User: How does a binder grip a site where a strand's exposed backbone lies beside greasy side chains and scattered charges? The target is a DUF6314 domain-containing protein from Thalassococcus.

Target: MGASETKSRPQQTDVPTSLGDFVGRWVLSRRINDRLTGQIGRVSGVLIMSECPEGLSYREEVTVQIPGQPAMDGTREYLWKDAGDSVDVHFSDGRFFHRFKLGQATPHAEHWCDPDQYDVEYDFKDWPVWGATWIVKGPRKDYKMSSLLVKEARRKEAGGT

Starting minibinder: EDDDEVEYTFYFRSIGDGHIVIYVYENGEPLTFALDDDDDDDEPPPGFDYKFKFRVPAGSPIDIKEVLRALLRLFPLDVNALR

Predicted complex (target, then binder):
Amino acid sequence: MGASETKSRPQQTDVPTSLGDFVGRWVLSRRINDRLTGQIGRVSGVLIMSECPEGLSYREEVTVQIPGQPAMDGTREYLWKDAGDSVDVHFSDGRFFHRFKLGQATPHAEHWCDPDQYDVEYDFKDWPVWGATWIVKGPRKDYKMSSLLVKEARRKEAGGT
Amino acid sequence: EDDDEVEYTFYFRSIGDGHIVIYVYENGEPLTFALDDDDDDDEPPPGFDYKFKFRVPAGSPIDIKEVLRALLRLFPLDVNALR
Repeated sequence: MGASETKSRPQQTDVPTSLGDFVGRWVLSRRINDRLTGQIGRVSGVLIMSECPEGLSYREEVTVQIPGQPAMDGTREYLWKDAGDSVDVHFSDGRFFHRFKLGQATPHAEHWCDPDQYDVEYDFKDWPVWGATWIVKGPRKDYKMSSLLVKEARRKEAGGT
Repeated sequence: EDDDEVEYTFYFRSIGDGHIVIYVYENGEPLTFALDDDDDDDEPPPGFDYKFKFRVPAGSPIDIKEVLRALLRLFPLDVNALR
């Protein structure tokens, strides 16, 4: 237990080392570069990471803007499970999606879902600001999706009695 | 008295083996829908992996298939929704 006296701007090389480091609400911004159409989609909103019996519930609540379509409100859910030095990411129905290492600045992972290849690199170099970049390729998909997550510091939980 | 908007809601549920179930609602009312030609009515699962919704002025020309096509290009994938 060390007390570090960093003020105003904690600049550390620290990276997340446990699933619990992700708990909370995060401001989410995402850009989707669809290479098949040359169009840029955008997503903004919040990511809510909550403790649950299986690990950490991952829930996005966002607005989605894809050129040529109405703006949409969307949600997306995953389950993040503790895998020791790693996080296992599962779809909401329990199927495995991918695994990434904790304690690394830029871990990568991949997922094959025939006929599509999904590759992700997480970026924890500016933790607690973090991101993920997906590159997705298949016969009818070719896109790059970059997300940025910033902790929502202004949120006050009503303390309770 | 002030209902000059229509709300569309899309629910997506992957049910394994590359199949996806799509439910579309207009103002809370289910729409009958032929985009999923692998219509296998014996498994309407109650849960949803993805939900999208939007509102437009009443009378807006909305092409549900174009909306679905745009959304399906961006899903990660246990989705074999290529028609």

Reply: It has to satisfy polar groups while covering hydrophobic ones. Here the binder's third strand pairs with target Asp73 and Thr75, while its helix meets target Ile32, Ile66 and Met72. All structures and binding changes are computed, not measured. Each step mutates the running best, which changes only when a variant improves on it.

User: Categorise binder mutations K51L plus F75W: affinity-enhancing, affinity-reducing or affinity-neutral.

Reply: Affinity-neutral, as predicted. Leu51 keeps the backbone pairing with target Thr75. Trp75 settles against target Val43 and Val64, whereas Phe75 grazed Tyr118 and Tyr143, but this brings no net benefit.

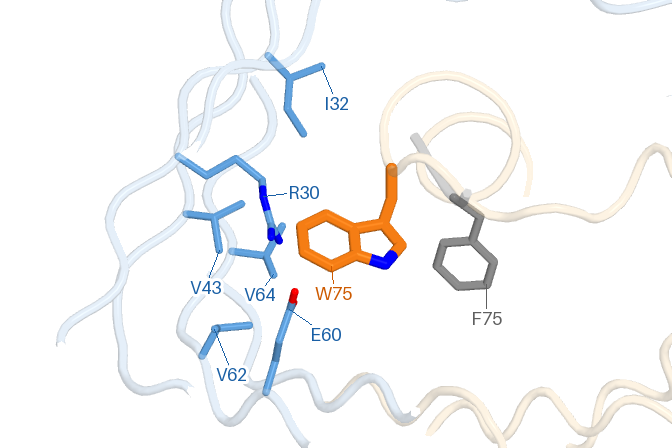
F75W near target Val43 and Val64, with the old binder overlaid on the new pose (old side chain gray, new orange, target blue). These views use one predicted model apiece and draw its polar contacts as dashes; the description keeps to bonds found in a majority of the models.

User: Label R13H, K51H and P76W together as gain, loss or neutral.

Reply: Predicted neutral. Binder Pro76 originally rests against target Tyr118, but the variant's placement is uncertain, so its contacts explain nothing.

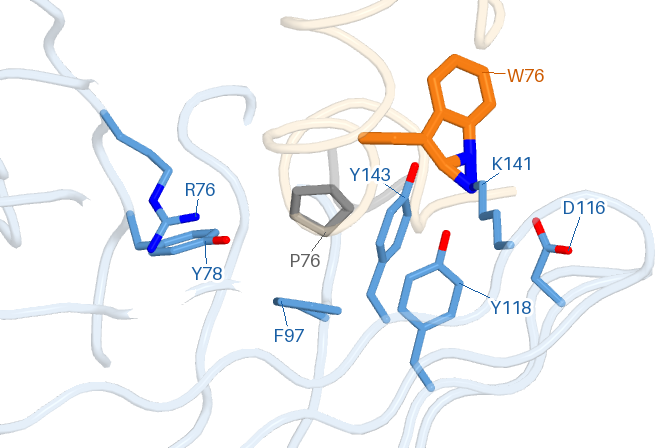
P76W near target Phe97 and Tyr118.

User: Does D49N with F52D improve binding?

Reply: No, predicted binding worsens, with no reliable pose. Binder Phe52 covers target Val64 and Gly74, and putting a charge there may cost more than removing Asp49's charge near target Asp93 saves.

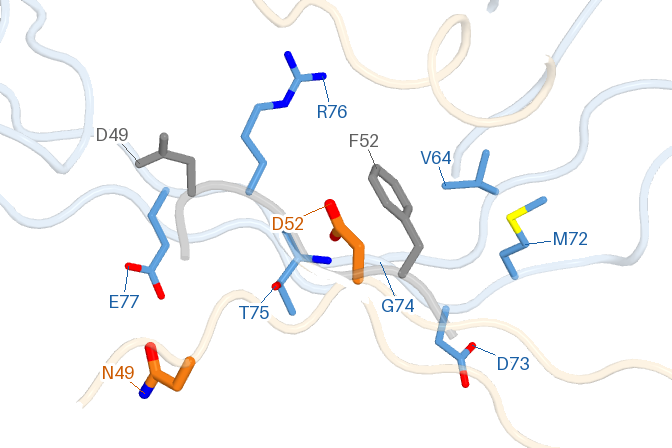
F52D and D49N, overlaid on the earlier pose, near target Val64, Gly74 and Glu77.

User: Which category fits V67D, L74W and D78N?

Reply: Affinity-reducing, by prediction. These mutations alter binder contacts with target Met72, with Ile32 and Ile66, and with Phe91 and Arg95, respectively. The pose is doubtful, and none can be blamed individually.

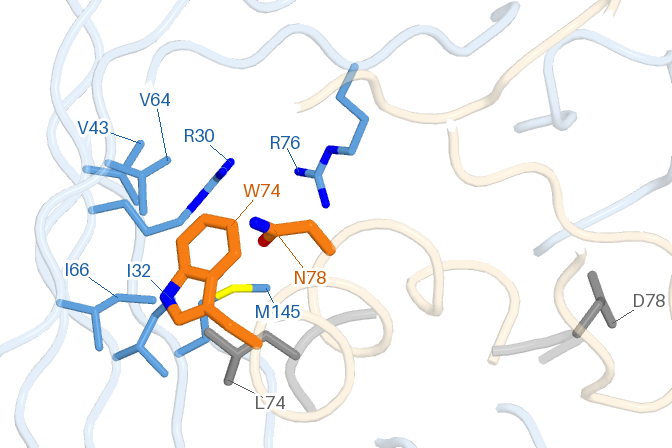
L74W and D78N, with target Ile32, Ile66 and Arg76.

User: Gain, loss or neutral for F54Y with L82Y?

Reply: A predicted loss. Binder Phe54 lies against target Pro70 and Met72, while Leu82 has no lasting contact. A hydroxyl may suit that nonpolar patch poorly, though the pose is unresolved.

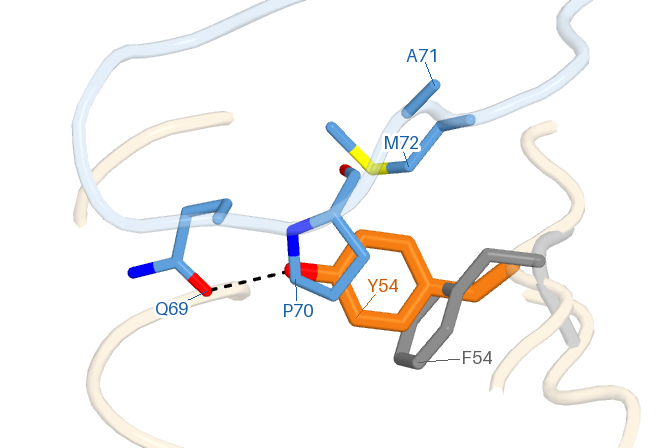
F54Y near target Pro70 and Met72.

User: Does Y50F with E66S help?

Reply: No, it's roughly neutral in the prediction. Phe50 leans on target Arg76 as tyrosine did, suggesting the hydroxyl is dispensable. Ser66 hydrogen-bonds to target Gln69, which Glu66 only brushed, without evident reward.

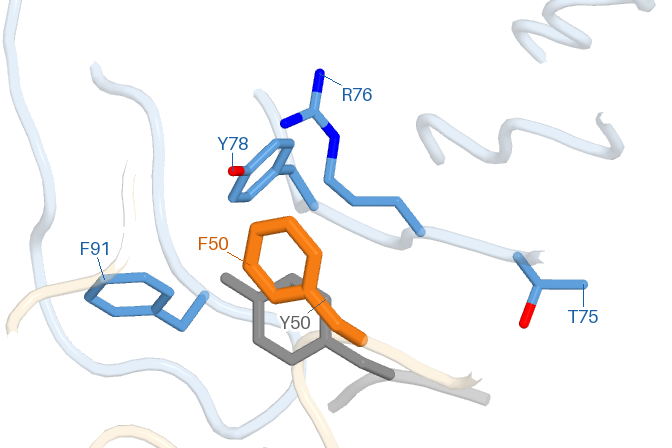
Y50F near target Arg76 and Tyr78.

User: Categorise F48D, K51V and R73I.

Reply: Predicted affinity-neutral, despite removing binder Arg73's salt bridge to target Asp34. That bridge may be inessential, but the new pose is uncertain.

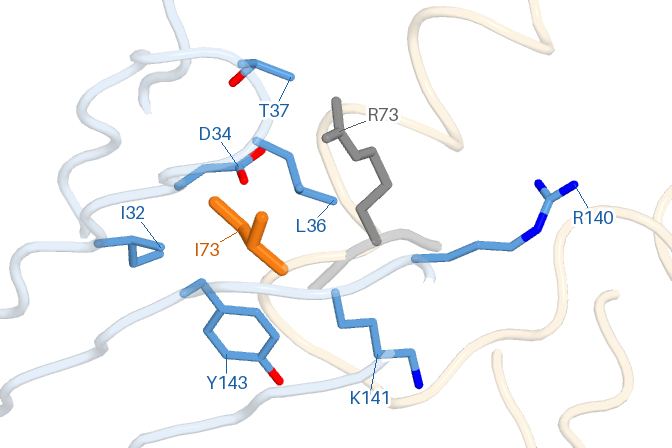
R73I near target Asp34 and Leu36.

User: How would you label V67I with F75L?

Reply: Neutral, as modelled. Both stay hydrophobic, replacing binder residues that touch target Met72 and skim Tyr118 and Tyr143. Their new contacts cannot be trusted.

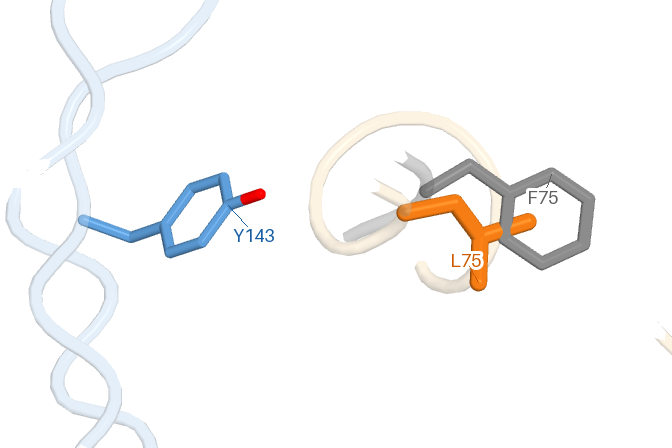
F75L near target Tyr143.

User: Does R13K with Y50N improve binding?

Reply: No, little change is predicted. Binder Arg13 hardly reaches target Asp93, and Tyr50's ring against target Arg76 appears replaceable, though the variant has no dependable placement.

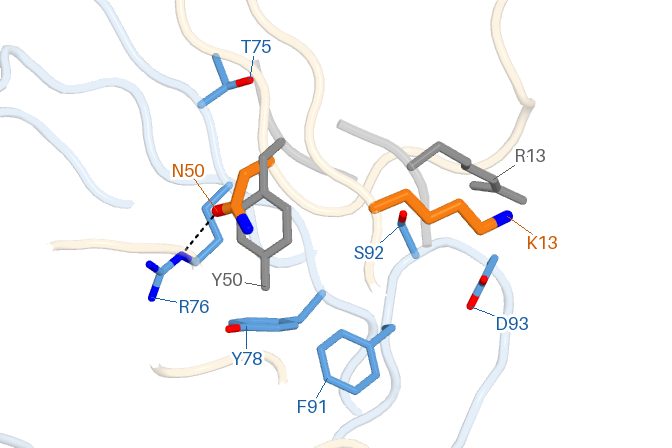
Y50N and R13K, with target Arg76 and Asp93.

User: Where do Y50F, L74I and L77W fall?

Reply: Affinity-neutral in the model, with an unsettled pose. Ile74 preserves the greasy character that faces target Ile32 and Ile66, and binder Leu77 had only glancing contacts to lose.

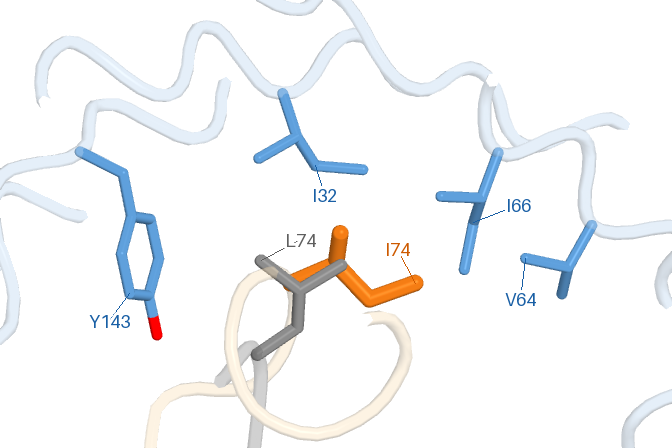
L74I near target Ile32 and Ile66.

User: Label K51S with F75L.

Reply: A predicted gain, and the new running best. Ser51 keeps the backbone pairing with target Thr75 and adds hydrogen bonds to it, as a short hydroxyl side chain can. Leu75's backbone bonds to target Tyr118, and binder Asp49 extends the pairing to target Glu77. F75L was neutral alongside V67I, so serine or the combination may be responsible.

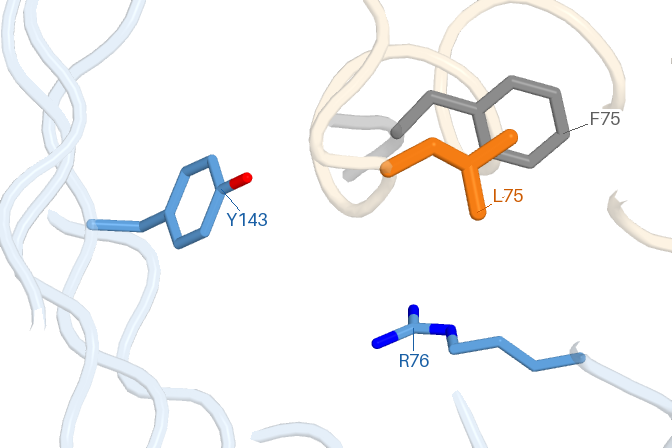
F75L near target Arg76 and Tyr143.

User: Do D49Q, L74Y and R83Q improve binding?

Reply: Yes, by prediction, and all are carried forward. Tyr74 retains leucine's contacts with target Ile32 and Ile66, reaches Tyr143 and hydrogen-bonds to Asp34, suiting a greasy patch with a polar rim. Gln49 removes a negative charge, keeps bonding to target Glu77 and Ser92, and meets Phe91. Position 83 stays unengaged. The credit cannot be divided.

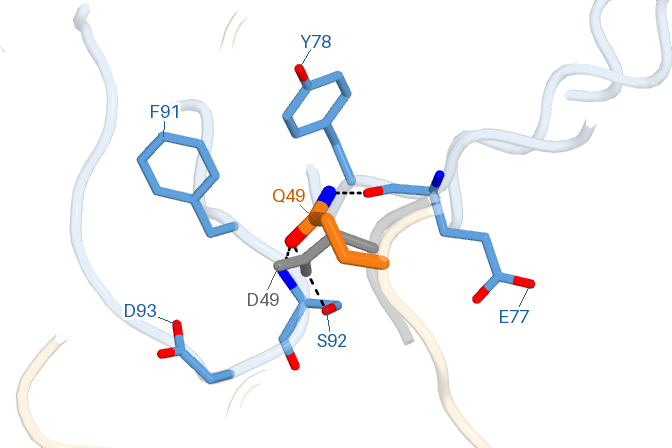
D49Q near target Glu77, Phe91 and Ser92.

User: Categorise Q49E, K53Y and E66L.

Reply: Strongly affinity-reducing, as computed. Glu49 forms a salt bridge with target Arg95, but loses the bonds to Ser92 and brings negative charge near Asp93, a plausible penalty. Tyr53 keeps pairing with target Asp73, Leu66 remains peripheral, and binder Val56 loses target Pro70.

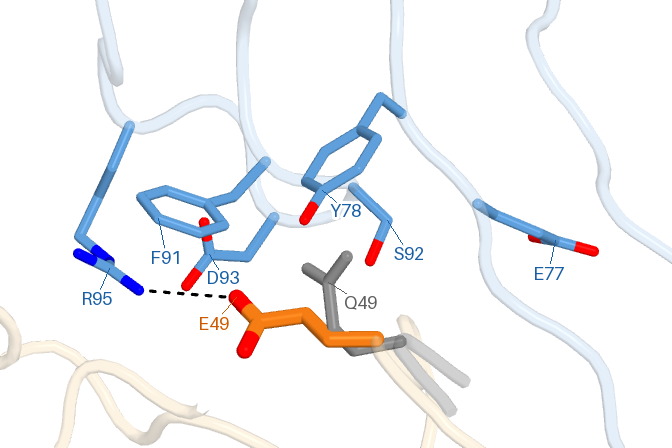
Q49E near target Ser92, Asp93 and Arg95.

User: Gain, loss or neutral for E66D with Y74D?

Reply: A large predicted loss. Of tyrosine's target partners, Asp74 keeps only Ile32, giving up Asp34, Ile66 and Tyr143. A short carboxylate probably fits badly among hydrophobic groups and another acid. Asp66's new hydrogen bond to target Gln69 does not compensate.

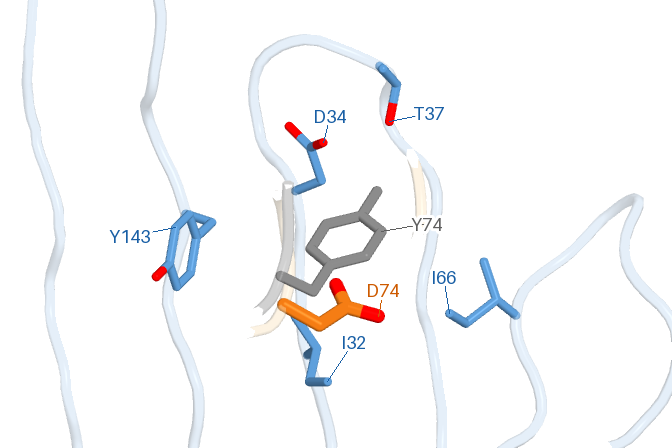
Y74D near target Ile32, Asp34, Ile66 and Tyr143.

User: Does F48P with Q49L help?

Reply: Yes, predicted binding improves, making this the running best. Leu49 keeps the backbone pairing with target Glu77 and trades glutamine's other hydrogen bonds for close contact with Ser92 and Asp93, so those bonds seem unnecessary. Pro48 touches as lightly as phenylalanine did, but might stiffen the loop. Elsewhere, binder Leu75 bonds to target Lys141, and Pro76 meets target Phe91.

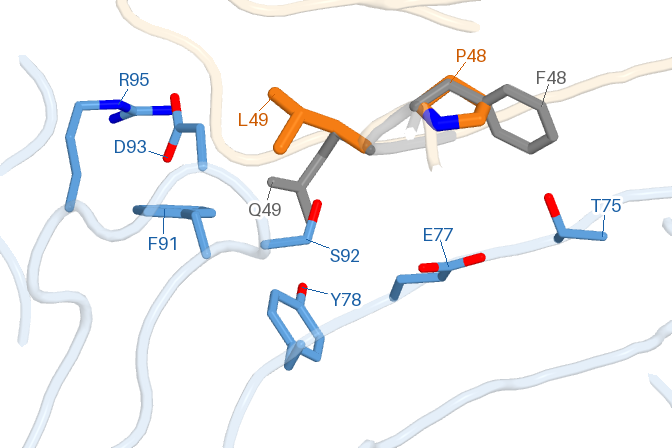
Q49L and F48P near target Glu77, Ser92 and Asp93.

User: Which category for G47N with A70W?

Reply: Predicted affinity-reducing. Asn47 loses glycine's faint contact with target Ser92. Trp70 shifts from alanine's partner, target Gln69, to Val64 and Ile66, while binder Phe52 and Tyr74 lose those same residues. The bulky ring seems to displace its neighbours.

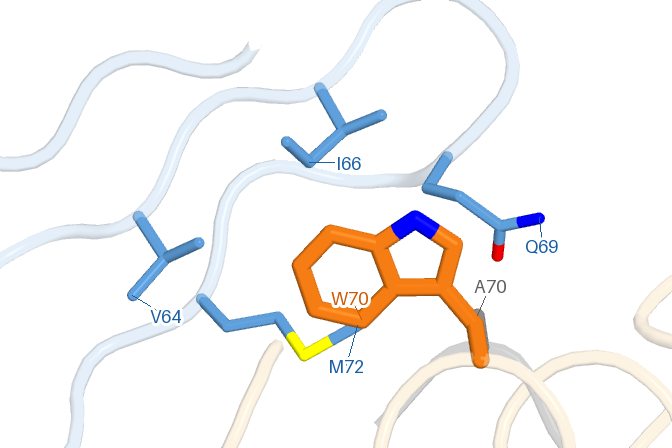
A70W near target Val64, Ile66 and Gln69.

User: Label S14Q with K53R.

Reply: A loss, in the prediction. Arg53 adds a salt bridge to target Asp73, but Gln14 gives up serine's hydrogen bond to target Asp93. Binder Leu75 also loses its bonds to target Tyr118 and Lys141, which may contribute.

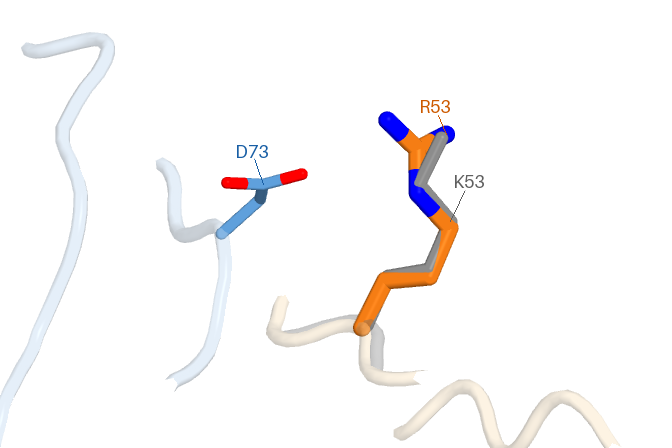
K53R beside target Asp73.

User: Which design is best overall, and what does this target want?

Reply: The best carries F48P, Q49L, K51S, L74Y, F75L and R83Q. It is predicted to bind far better than the start, with a confidently modelled interface.

Final sequence: EDDDEVEYTFYFRSIGDGHIVIYVYENGEPLTFALDDDDDDDEPPPGPLYSFKFRVPAGSPIDIKEVLRALLRYLPLDVNALQ

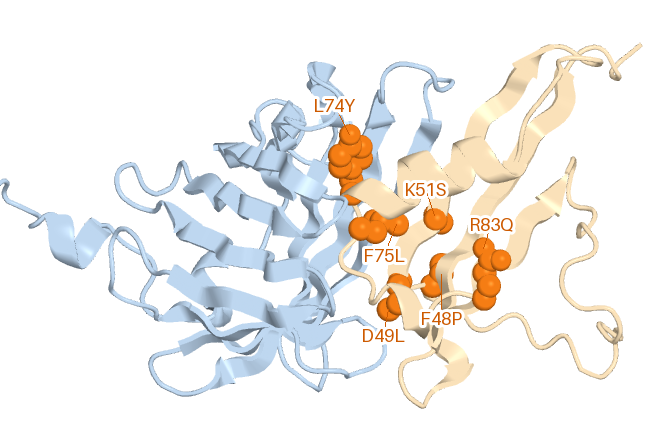
The final complex, with the target pale blue, the binder pale orange and mutated side chains as orange spheres.

The predictions favor a strand pairing binder positions 49, 51 and 53 with target Glu77, Thr75 and Asp73, with uncharged leucine at 49 and small, polar serine at 51. Binder Phe52 and Phe54 cover the nonpolar surface around target Val64, Pro70 and Met72. Position 74 suits tyrosine, whose ring covers target Ile32 and Ile66 while its hydroxyl can reach Asp34. Binder Ser14 meets target Asp93, and the Leu75 backbone and Pro76 engage target Tyr118.

They disfavor acids at binder positions 49, 52 and 74, bulk at 70, and new salt bridges that come with lost contacts elsewhere. Because every step combines mutations, each single-residue preference remains an inference.